User: The target is a cupin type-2 domain-containing protein: MKVEKSSNIKKLPVEVEGAKKAAIRWLLSKDDGAENFAMRMFELQPGGFTPLHTHPHEHEVFIIEGQGILMYEGKQHKFDAEYVIFVPGNEQHQFKNTGDSVLRFLCIIPASAS

The starting antibody Fv, numbered sequentially along each chain, is: VH: QVQLVQSGAEVKKPGSSVKVSCKASGGSINDFVLSWVRQAPGQGLEWMGWIFPLFENTNYAQKFQGRVIITADESSNTAYMELNSLKSEDTAVYYCAKNLIEEEGPEINTFNLGFDIWGQGTMVTVSS VL: DIVLTQTPLSLPVSLGDQASISCRSSQSLLSSDGNTYLHWYLQKPGQSPKLLIYKVSNRASGVPDRFSGSGSGTDFTLKISRVEAEDLGVYFCSQNNYKYPVTFGAGTKLELK

Predicted starting complex, target first:
């Protein structure tokens, strides 16, 4: 069982090719006994972005704070706080912080993808 | 309105490289996808690749993978296309071209529309 | 790669004629978002290509009403209702979709008889 503030969970740099000014916290994962889903929090500094990636698993996303764009299907999709975003499996996508403050969002993936 | 102005004509020997510039004005190169398209004399159009500087992304046509490098310099508002290991078949006019952008509410169609602004073209001749 | 086949490759006309150019793709150009990303360009002698029509039927800025595009799936048509001298040149269809390399048809030369 885990009850913890997200700020107490270690923040790791995203050091994957194609990422910029991005960090991740693994809030809930297999290490906590989560068998079906992993919950991650991403932090992007102004101008930061996730890699342009395709992978088999789907993403369920909730925007906590900040503003940005999702690149998906050749289009930019603007968002800000409290937006929900679903990216199907095997679909190329990329998130970017277009604001002047931090962009933080939750991203839920299957535990098998962690 | 965005305008694209390219560097001048070049004559090259086989095996050498060429780097063509494309300077944007009337808008930032960060705000649109820019492609390079070539046209051999008397022939059709052949897409080589694109760059989207906002995301620092590039994509190259398979035929040119490993020989072409597309870059952008935000401070000079200029994109570049470098083609290496030149052959006589690379003799062509090289164009830079901007995708038409269509915005509808929070959605901006960035990649899928046609090229609405073209540079004037740069003739590259490869001969011994 | 998606192959676009244009017919005819050469189209002799008199001024004032109606002209029609066909573009057929090797697969459907309908995208998952419900749009079809088939575009048309005119390249006049000694000039860069100019966008005429995007997404099958939308005229680009400054393009006269005598140009119209139609089609769906794999079959597309560009029509010129009354050919004028400034319409002479080579017409290209193109598909430009984020999933695929951009490709062009071989071109149709619109020329005086």
């Amino acid at each position: 069982m885990k009850v913890e503030k997200s700020s107490n969970i270690k923040k790791l740099p995203v050091e994957v090719e194609g990422a910029k000014k991005a960090a991740i916290r693994w809030l809930l994962s297999k290490d906590d006994g989560a068998e079906n889903f992993a919950m991650r929090m991403f932090e992007l500094q102004p101008g930061g972005f996730t890699p342009l990636h395709t992978h088999p698993h789907e993403h369920e996303v909730f925007i906590i704070e900040g503003q940005g764009i999702l690149m998906y299907e050749g289009k930019q999709h603007k968002f800000d706080a409290e937006y929900v975003i679903f990216v199907p499996g095997n679909e190329q996508h990329q998130f970017k912080n277009t604001g002047d403050s931090v962009l933080r969002f939750l991203c839920i993936i299957p535990a098998s993808a962690s | 309105q965005v305008q694209l102005v390219q560097s001048g004509a070049e004559v090259k020997k086989p095996g050498s490289s060429v780097k063509v510039s494309c300077k944007a004005s009337g808008g930032s190169i960060n705000d649109f996808v820019l492609s390079w398209v070539r046209q051999a004399p008397g022939q059709g159009l052949e897409w080589m690749g694109w760059i989207f500087p906002l995301f620092e992304n590039t994509n190259y046509a398979q035929k040119f993978q490993g020989r072409v490098i597309i870059t952008a310099d935000e401070s000079s508002n200029t994109a570049y296309m470098e083609l290496n290991s030149l052959k006589s078949e690379d003799t062509a006019v090289y164009y830079c071209a901007k995708n038409l952008i269509e915005e509808e509410g929070p959605e901006i169609n960035t990649f899928n529309l046609g090229f609405d602004i073209w540079g004037q073209g740069t003739m590259v001749t490869v001969s011994s | 790669d998606i192959v676009l086949t244009q017919t005819p490759l050469s189209l002799p006309v008199s001024l004032g004629d109606q002209a029609s150019i066909s573009c057929r793709s090797s697969q459907s150009l309908l995208s998952s978002d419900g749009n079809t990303y088939l575009h048309w360009y005119l390249q006049k002698p000694g000039q860069s290509p100019k966008l005429l029509i995007y997404k099958v039927s939308n005229r680009a800025s400054g393009v006269p009403d005598r140009f119209s595009g139609s089609g769906s799936g794999t079959d597309f048509t560009l029509k010129i209702s009354r050919v004028e001298a400034e319409d002479l040149g080579v017409y290209f269809c193109s598909q430009n979709n984020y999933k695929y390399p951009v490709t062009f048809g071989a071109g149709t030369k619109l020329e005086l008889k």

Advisor: All structures and outcomes here are computed predictions, not measurements.

User: Heavy-chain E107 salt-bridges target K75, T110 hydrogen-bonds to target G74 and Q76, and N112 to target E73. Light-chain Y98 rests against target E73 and G74. Is there any predicted binding benefit from heavy-chain E107->V, T110->P and N112->D with light-chain Y98->K?

Advisor: None. The set is a large predicted liability, with no reliable docking. Losing a salt bridge and constraining the backbone with proline may both contribute.

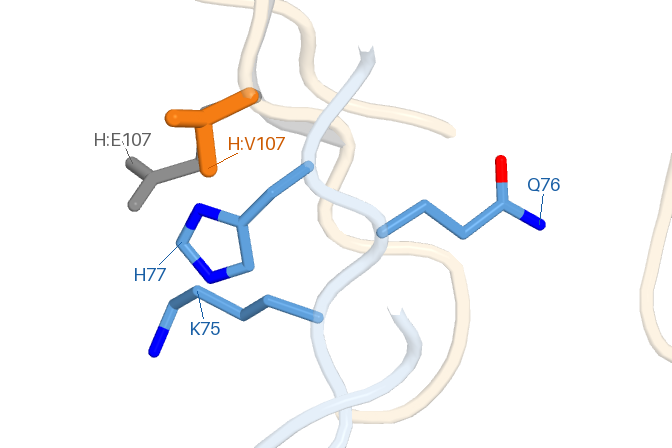
Heavy-chain E107->V near target K75, Q76 and H77, with the old side chain gray, the new orange and the target blue. Here and below, any dashes link polar atoms that lie close in one sampled model; the text follows the consensus of the predictions, so the two can differ.

User: Heavy-chain I108 pairs backbones with target Q76 and touches target K78. Is modelled binding impaired by I108->H together with light-chain Y98->K?

Advisor: Yes, severely, in the prediction. No convincing pose emerges, so contacts cannot show which substitution is responsible.

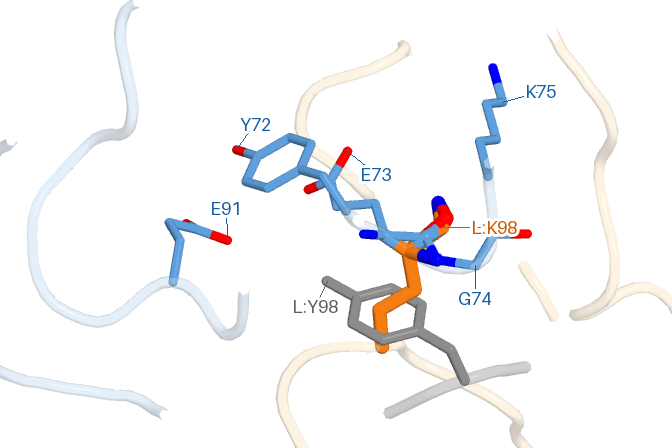
Light-chain Y98->K near target E73, G74 and K75.

User: Heavy-chain F55 covers target F49, I69, M71, Q94 and K96, while heavy-chain N109 touches target K75. Would heavy-chain F55->N, E107->Q and N109->S with light-chain Y98->A be expected to raise or lower binding?

Advisor: They are predicted to lower it sharply. Heavy-chain N55 keeps only target K96, and Q107 trades the salt bridge for a hydrogen bond. Heavy-chain S109 barely reaches the target, and light-chain A98 loses target G74. Reduced nonpolar coverage plausibly contributes.

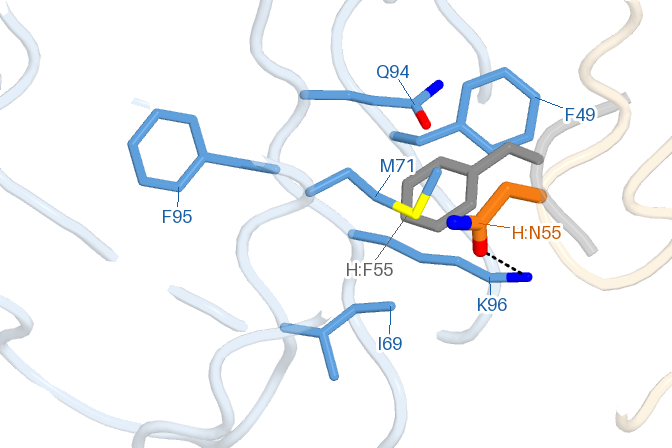
Heavy-chain F55->N near target F49, I69, M71 and K96.

User: Heavy-chain L54 contacts target K96, heavy-chain E103 salt-bridges target K78, and light-chain N35 grazes target K75. Judge heavy-chain L54->P, F55->I and E103->R with light-chain N35->Q: does computed binding drop?

Advisor: Yes, predicted binding drops steeply, and the pose is uncertain. Proline may distort CDR-H2, and arginine may repel target K78, but neither effect is isolated.

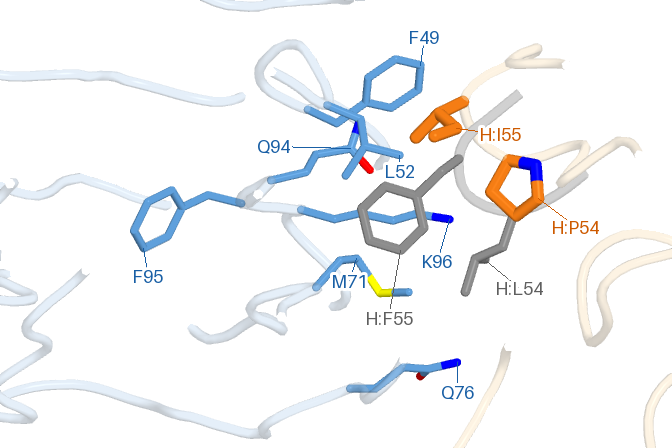
Heavy-chain F55->I and L54->P near target M71, Q94 and K96.

User: Do heavy-chain F55->Y, on the target's I69 and M71 patch, and N112->Y, at the target E73 backbone, make the predicted association less stable?

Advisor: Yes, much less stable in the model. Heavy-chain Y55 gains a hydrogen bond to target Q76 but leaves F49. Heavy-chain Y112 keeps its backbone bond and adds packing, while light-chain S32 loses target E73. Crowding is possible, but these contacts do not explain so large a decline.

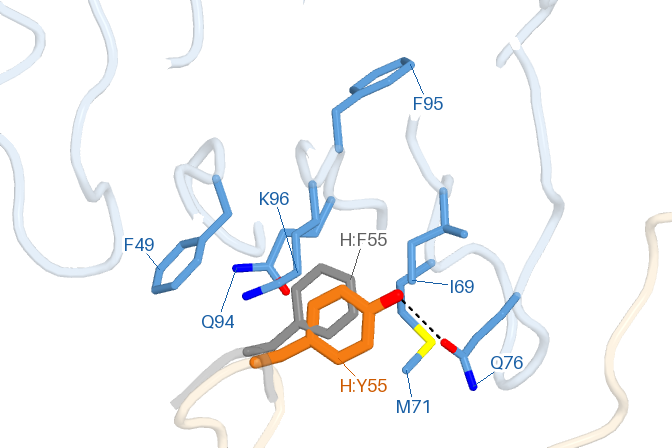
Heavy-chain F55->Y near target I69, M71 and Q76.

User: Heavy-chain E107 touches target K75 and H77, and light-chain S32 hydrogen-bonds to target E73. Estimate whether E107->R with S32->G improves, impairs or maintains predicted binding.

Advisor: The pair is expected to impair it. Heavy-chain R107 moves to target K78, D80 and Y83, and light-chain G32 loses contact. Despite new salt bridges, heavy-chain P106 and I108 lose their backbone pairing, suggesting that CDR-H3 slips along the target strand.

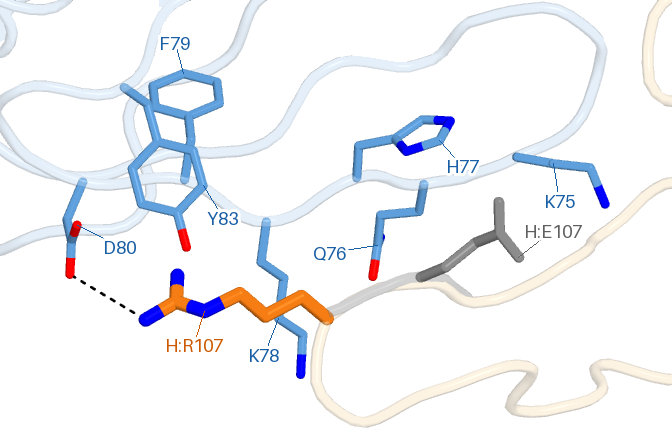
Heavy-chain E107->R near target K75, K78, D80 and Y83.

User: Heavy-chain T110 and light-chain Y98 both meet target G74. Any benefit from T110->P with Y98->P?

Advisor: None. The pair is predicted to be a major liability, without a dependable pose. Proline lacks an amide hydrogen and restricts the backbone, which may disrupt pairing at this target turn.

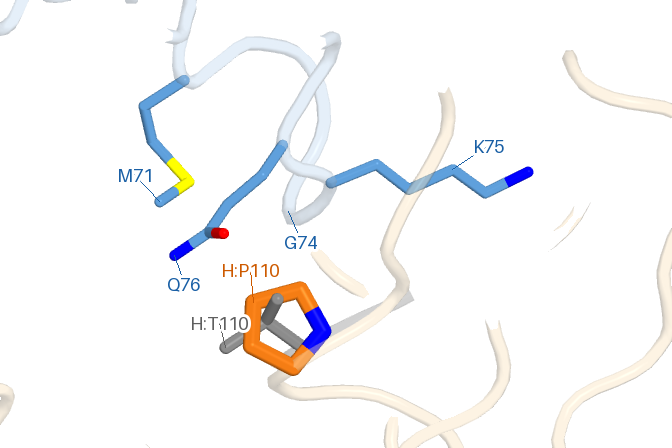
Heavy-chain T110->P near target G74 and Q76.

User: Heavy-chain I101 has no steady contact, E107 pairs with target K75, and T110 bonds to target G74 and Q76. Is modelled binding impaired by heavy-chain I101->V, E107->T and T110->V with light-chain Y98->W, beside target E73?

Advisor: Not at all; predicted binding is enhanced, and this candidate becomes the working design. Light-chain W98 extends to target L52 and M71 and hydrogen-bonds to Q92. Heavy-chain V110 keeps the backbone bond while packing against target M71 and Q76, T107 hydrogen-bonds to target H77, and V101 stays uninvolved. Light-chain K99 gains salt bridges to target E73 and E91, though heavy-chain E103 loses its own. Better burial of target M71 may help, but no single substitution can take credit.

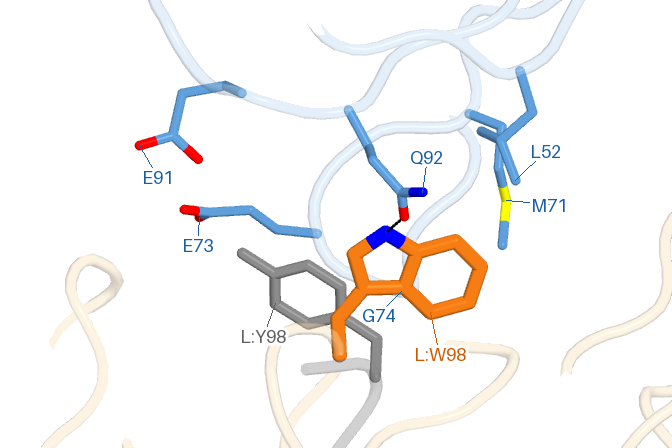
Light-chain Y98->W near target L52, M71 and Q92.

User: Heavy-chain L54 contacts target K96, and light-chain K99 bridges target E73 and E91. Relative to the working design, would L54->I with K99->R be expected to raise or lower binding?

Advisor: Neither; predicted binding is about the same, so the working design stays. Both conservative substitutions preserve those interactions, and light-chain S32 loses its hydrogen bond at no evident net cost.

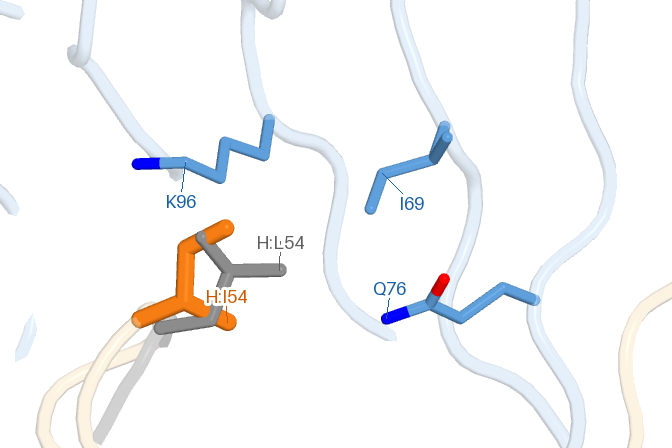
Heavy-chain L54->I near target I69, Q76 and K96.

User: Heavy-chain F55 now lies against target I69, M71, Q94 and K96, and N109 against target K75. Judge F55->M with N109->D: does computed binding drop?

Advisor: No, predicted binding climbs, and both substitutions carry forward. Heavy-chain M55 leaves target M71 but adds a backbone hydrogen bond to Q94. Heavy-chain D109 touches target K75 without a salt bridge. Light-chain Y37 now bonds to that lysine, and heavy-chain E103 regains target K78. Methionine's flexibility and aspartate's negative charge beside a lysine could each help.

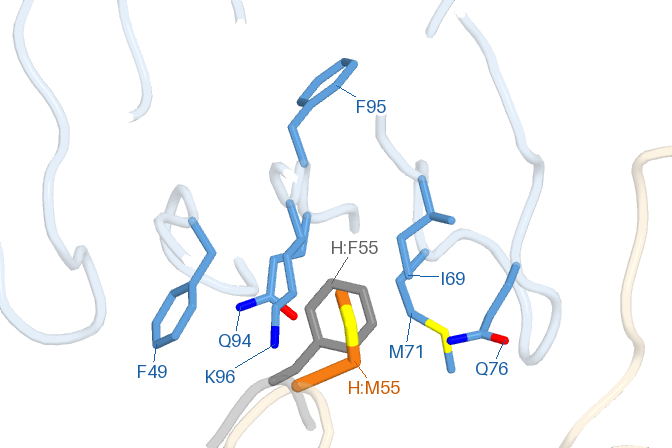
Heavy-chain F55->M near target I69, M71, Q94 and K96.

User: Heavy-chain N112 bonds to the target E73 backbone, and light-chain W98 spans target L52, M71, E73, G74 and Q92. Does N112->S with W98->Y make the predicted association less stable?

Advisor: Yes, far less stable, as modelled. Heavy-chain S112 loses contact, and light-chain Y98 retreats to target E73 and G74. The smaller side chains probably lack the reach, and a new salt bridge from heavy-chain D109 to target K75 does not compensate.

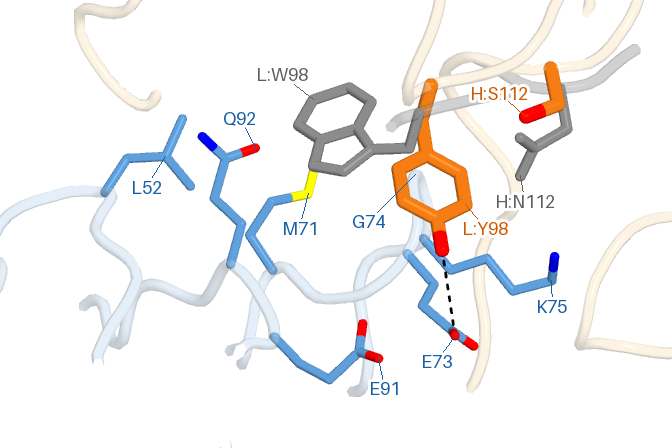
Light-chain W98->Y and heavy-chain N112->S near target M71, E73 and Q92.

User: Heavy-chain P106 pairs backbones with target K78, and light-chain D33 salt-bridges target K75. Estimate the effect of P106->T with D33->Y.

Advisor: The pair is expected to maintain binding, and neither substitution is kept. Heavy-chain T106 preserves the pairing. Light-chain Y33 packs against target Y72 and E73, perhaps offsetting the lost salt bridges from its own position and from light-chain K99 to target E73.

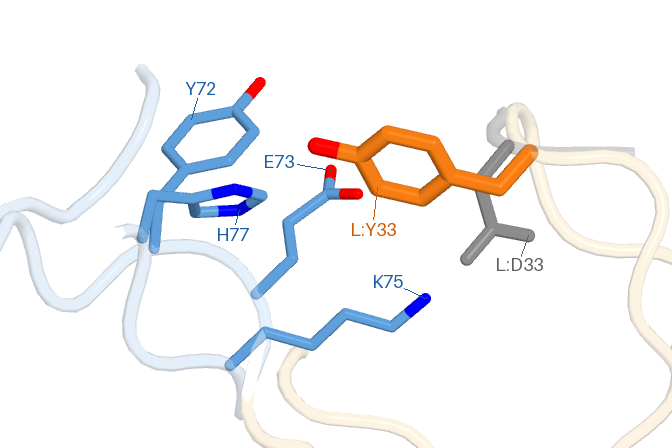
Light-chain D33->Y near target Y72, E73 and K75.

User: Heavy-chain L54 and P106 now bond through their backbones to target K96 and K78, respectively. Any benefit from L54->G with P106->N?

Advisor: Yes, a predicted benefit, making this the working design. Heavy-chain G54 keeps its bond without a side chain, and M55 reaches target M71. Heavy-chain N106 retains the pairing and adds hydrogen bonds to target Y83 and the K78 backbone. Its amide plausibly anchors the loop, though glycine may also contribute.

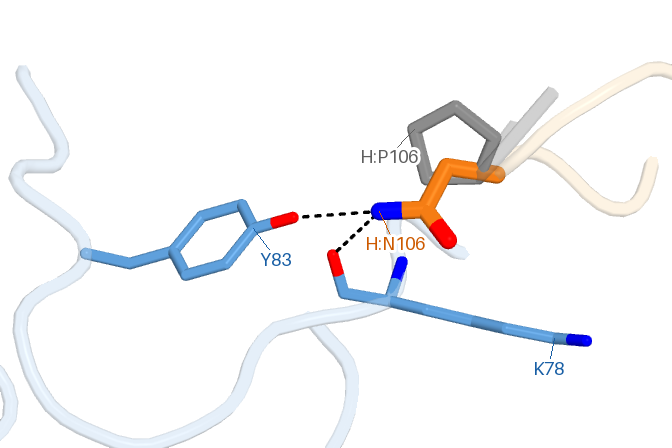
Heavy-chain P106->N near target K78 and Y83.

User: Heavy-chain G54 bonds to target K96, E103 and N106 hold target K78, and D109 touches target K75. Is modelled binding impaired by heavy-chain G54->Y, E103->Y, N106->I and D109->W?

Advisor: Yes, the predicted impairment is large. Heavy-chain Y54 adds packing against target I69, but Y103 loses the salt bridge and I106 only brushes target K78. Heavy-chain T107 and W109 now pair with target K78 and Q76, suggesting that CDR-H3 shifts as it loses polar anchors and gains bulk.

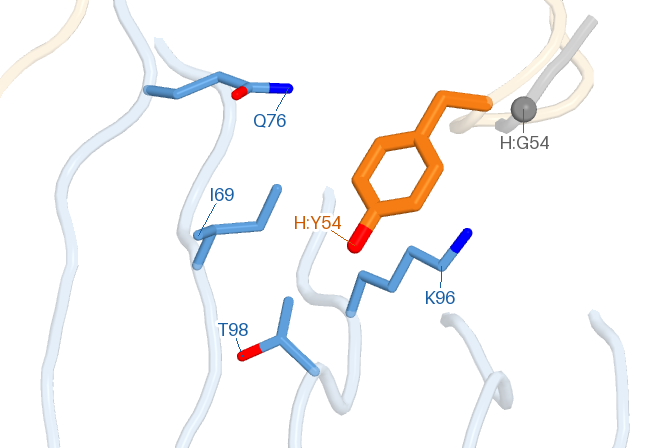
Heavy-chain G54->Y near target I69, Q76 and K96.

User: Which design comes out best overall?

Advisor: The one combining heavy-chain L54->G, F55->M, I101->V, P106->N, E107->T, N109->D and T110->V with light-chain Y98->W. It is predicted to bind far better than the start, with a confidently modelled interface.

Its sequence is: VH: QVQLVQSGAEVKKPGSSVKVSCKASGGSINDFVLSWVRQAPGQGLEWMGWIFPGMENTNYAQKFQGRVIITADESSNTAYMELNSLKSEDTAVYYCAKNLVEEEGNTIDVFNLGFDIWGQGTMVTVSS VL: DIVLTQTPLSLPVSLGDQASISCRSSQSLLSSDGNTYLHWYLQKPGQSPKLLIYKVSNRASGVPDRFSGSGSGTDFTLKISRVEAEDLGVYFCSQNNWKYPVTFGAGTKLELK

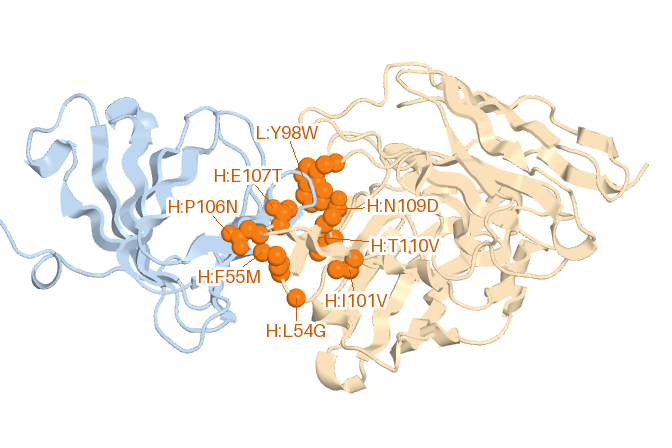
The whole final complex, with the target pale blue, the binder pale orange and side chains differing from the start as orange spheres.

User: What does this target want from a binder?

Advisor: The predictions favor a CDR-H3 whose backbone pairs with target G74, Q76 and K78 through heavy-chain positions 106, 108, 110 and 111. Asparagine suits heavy-chain 106 and 112, where it hydrogen-bonds to the target backbone, and threonine at 107 reaches target H77.

Around target M71, they favor nonpolar coverage from heavy-chain F52, M55 and V110 and light-chain W98. Heavy-chain 54 seems to need only its backbone. Complementary charges line the site: heavy-chain E56, E103 and D109 face target K20, K78 and K75, while light-chain K99 faces target E73 and E91.

They disfavor candidates with proline at heavy-chain 54 or 110, arginine at heavy-chain 103 or 107, a replacement for heavy-chain N112, or a smaller residue at light-chain 98. Because substitutions come in groups, these individual preferences remain inferences.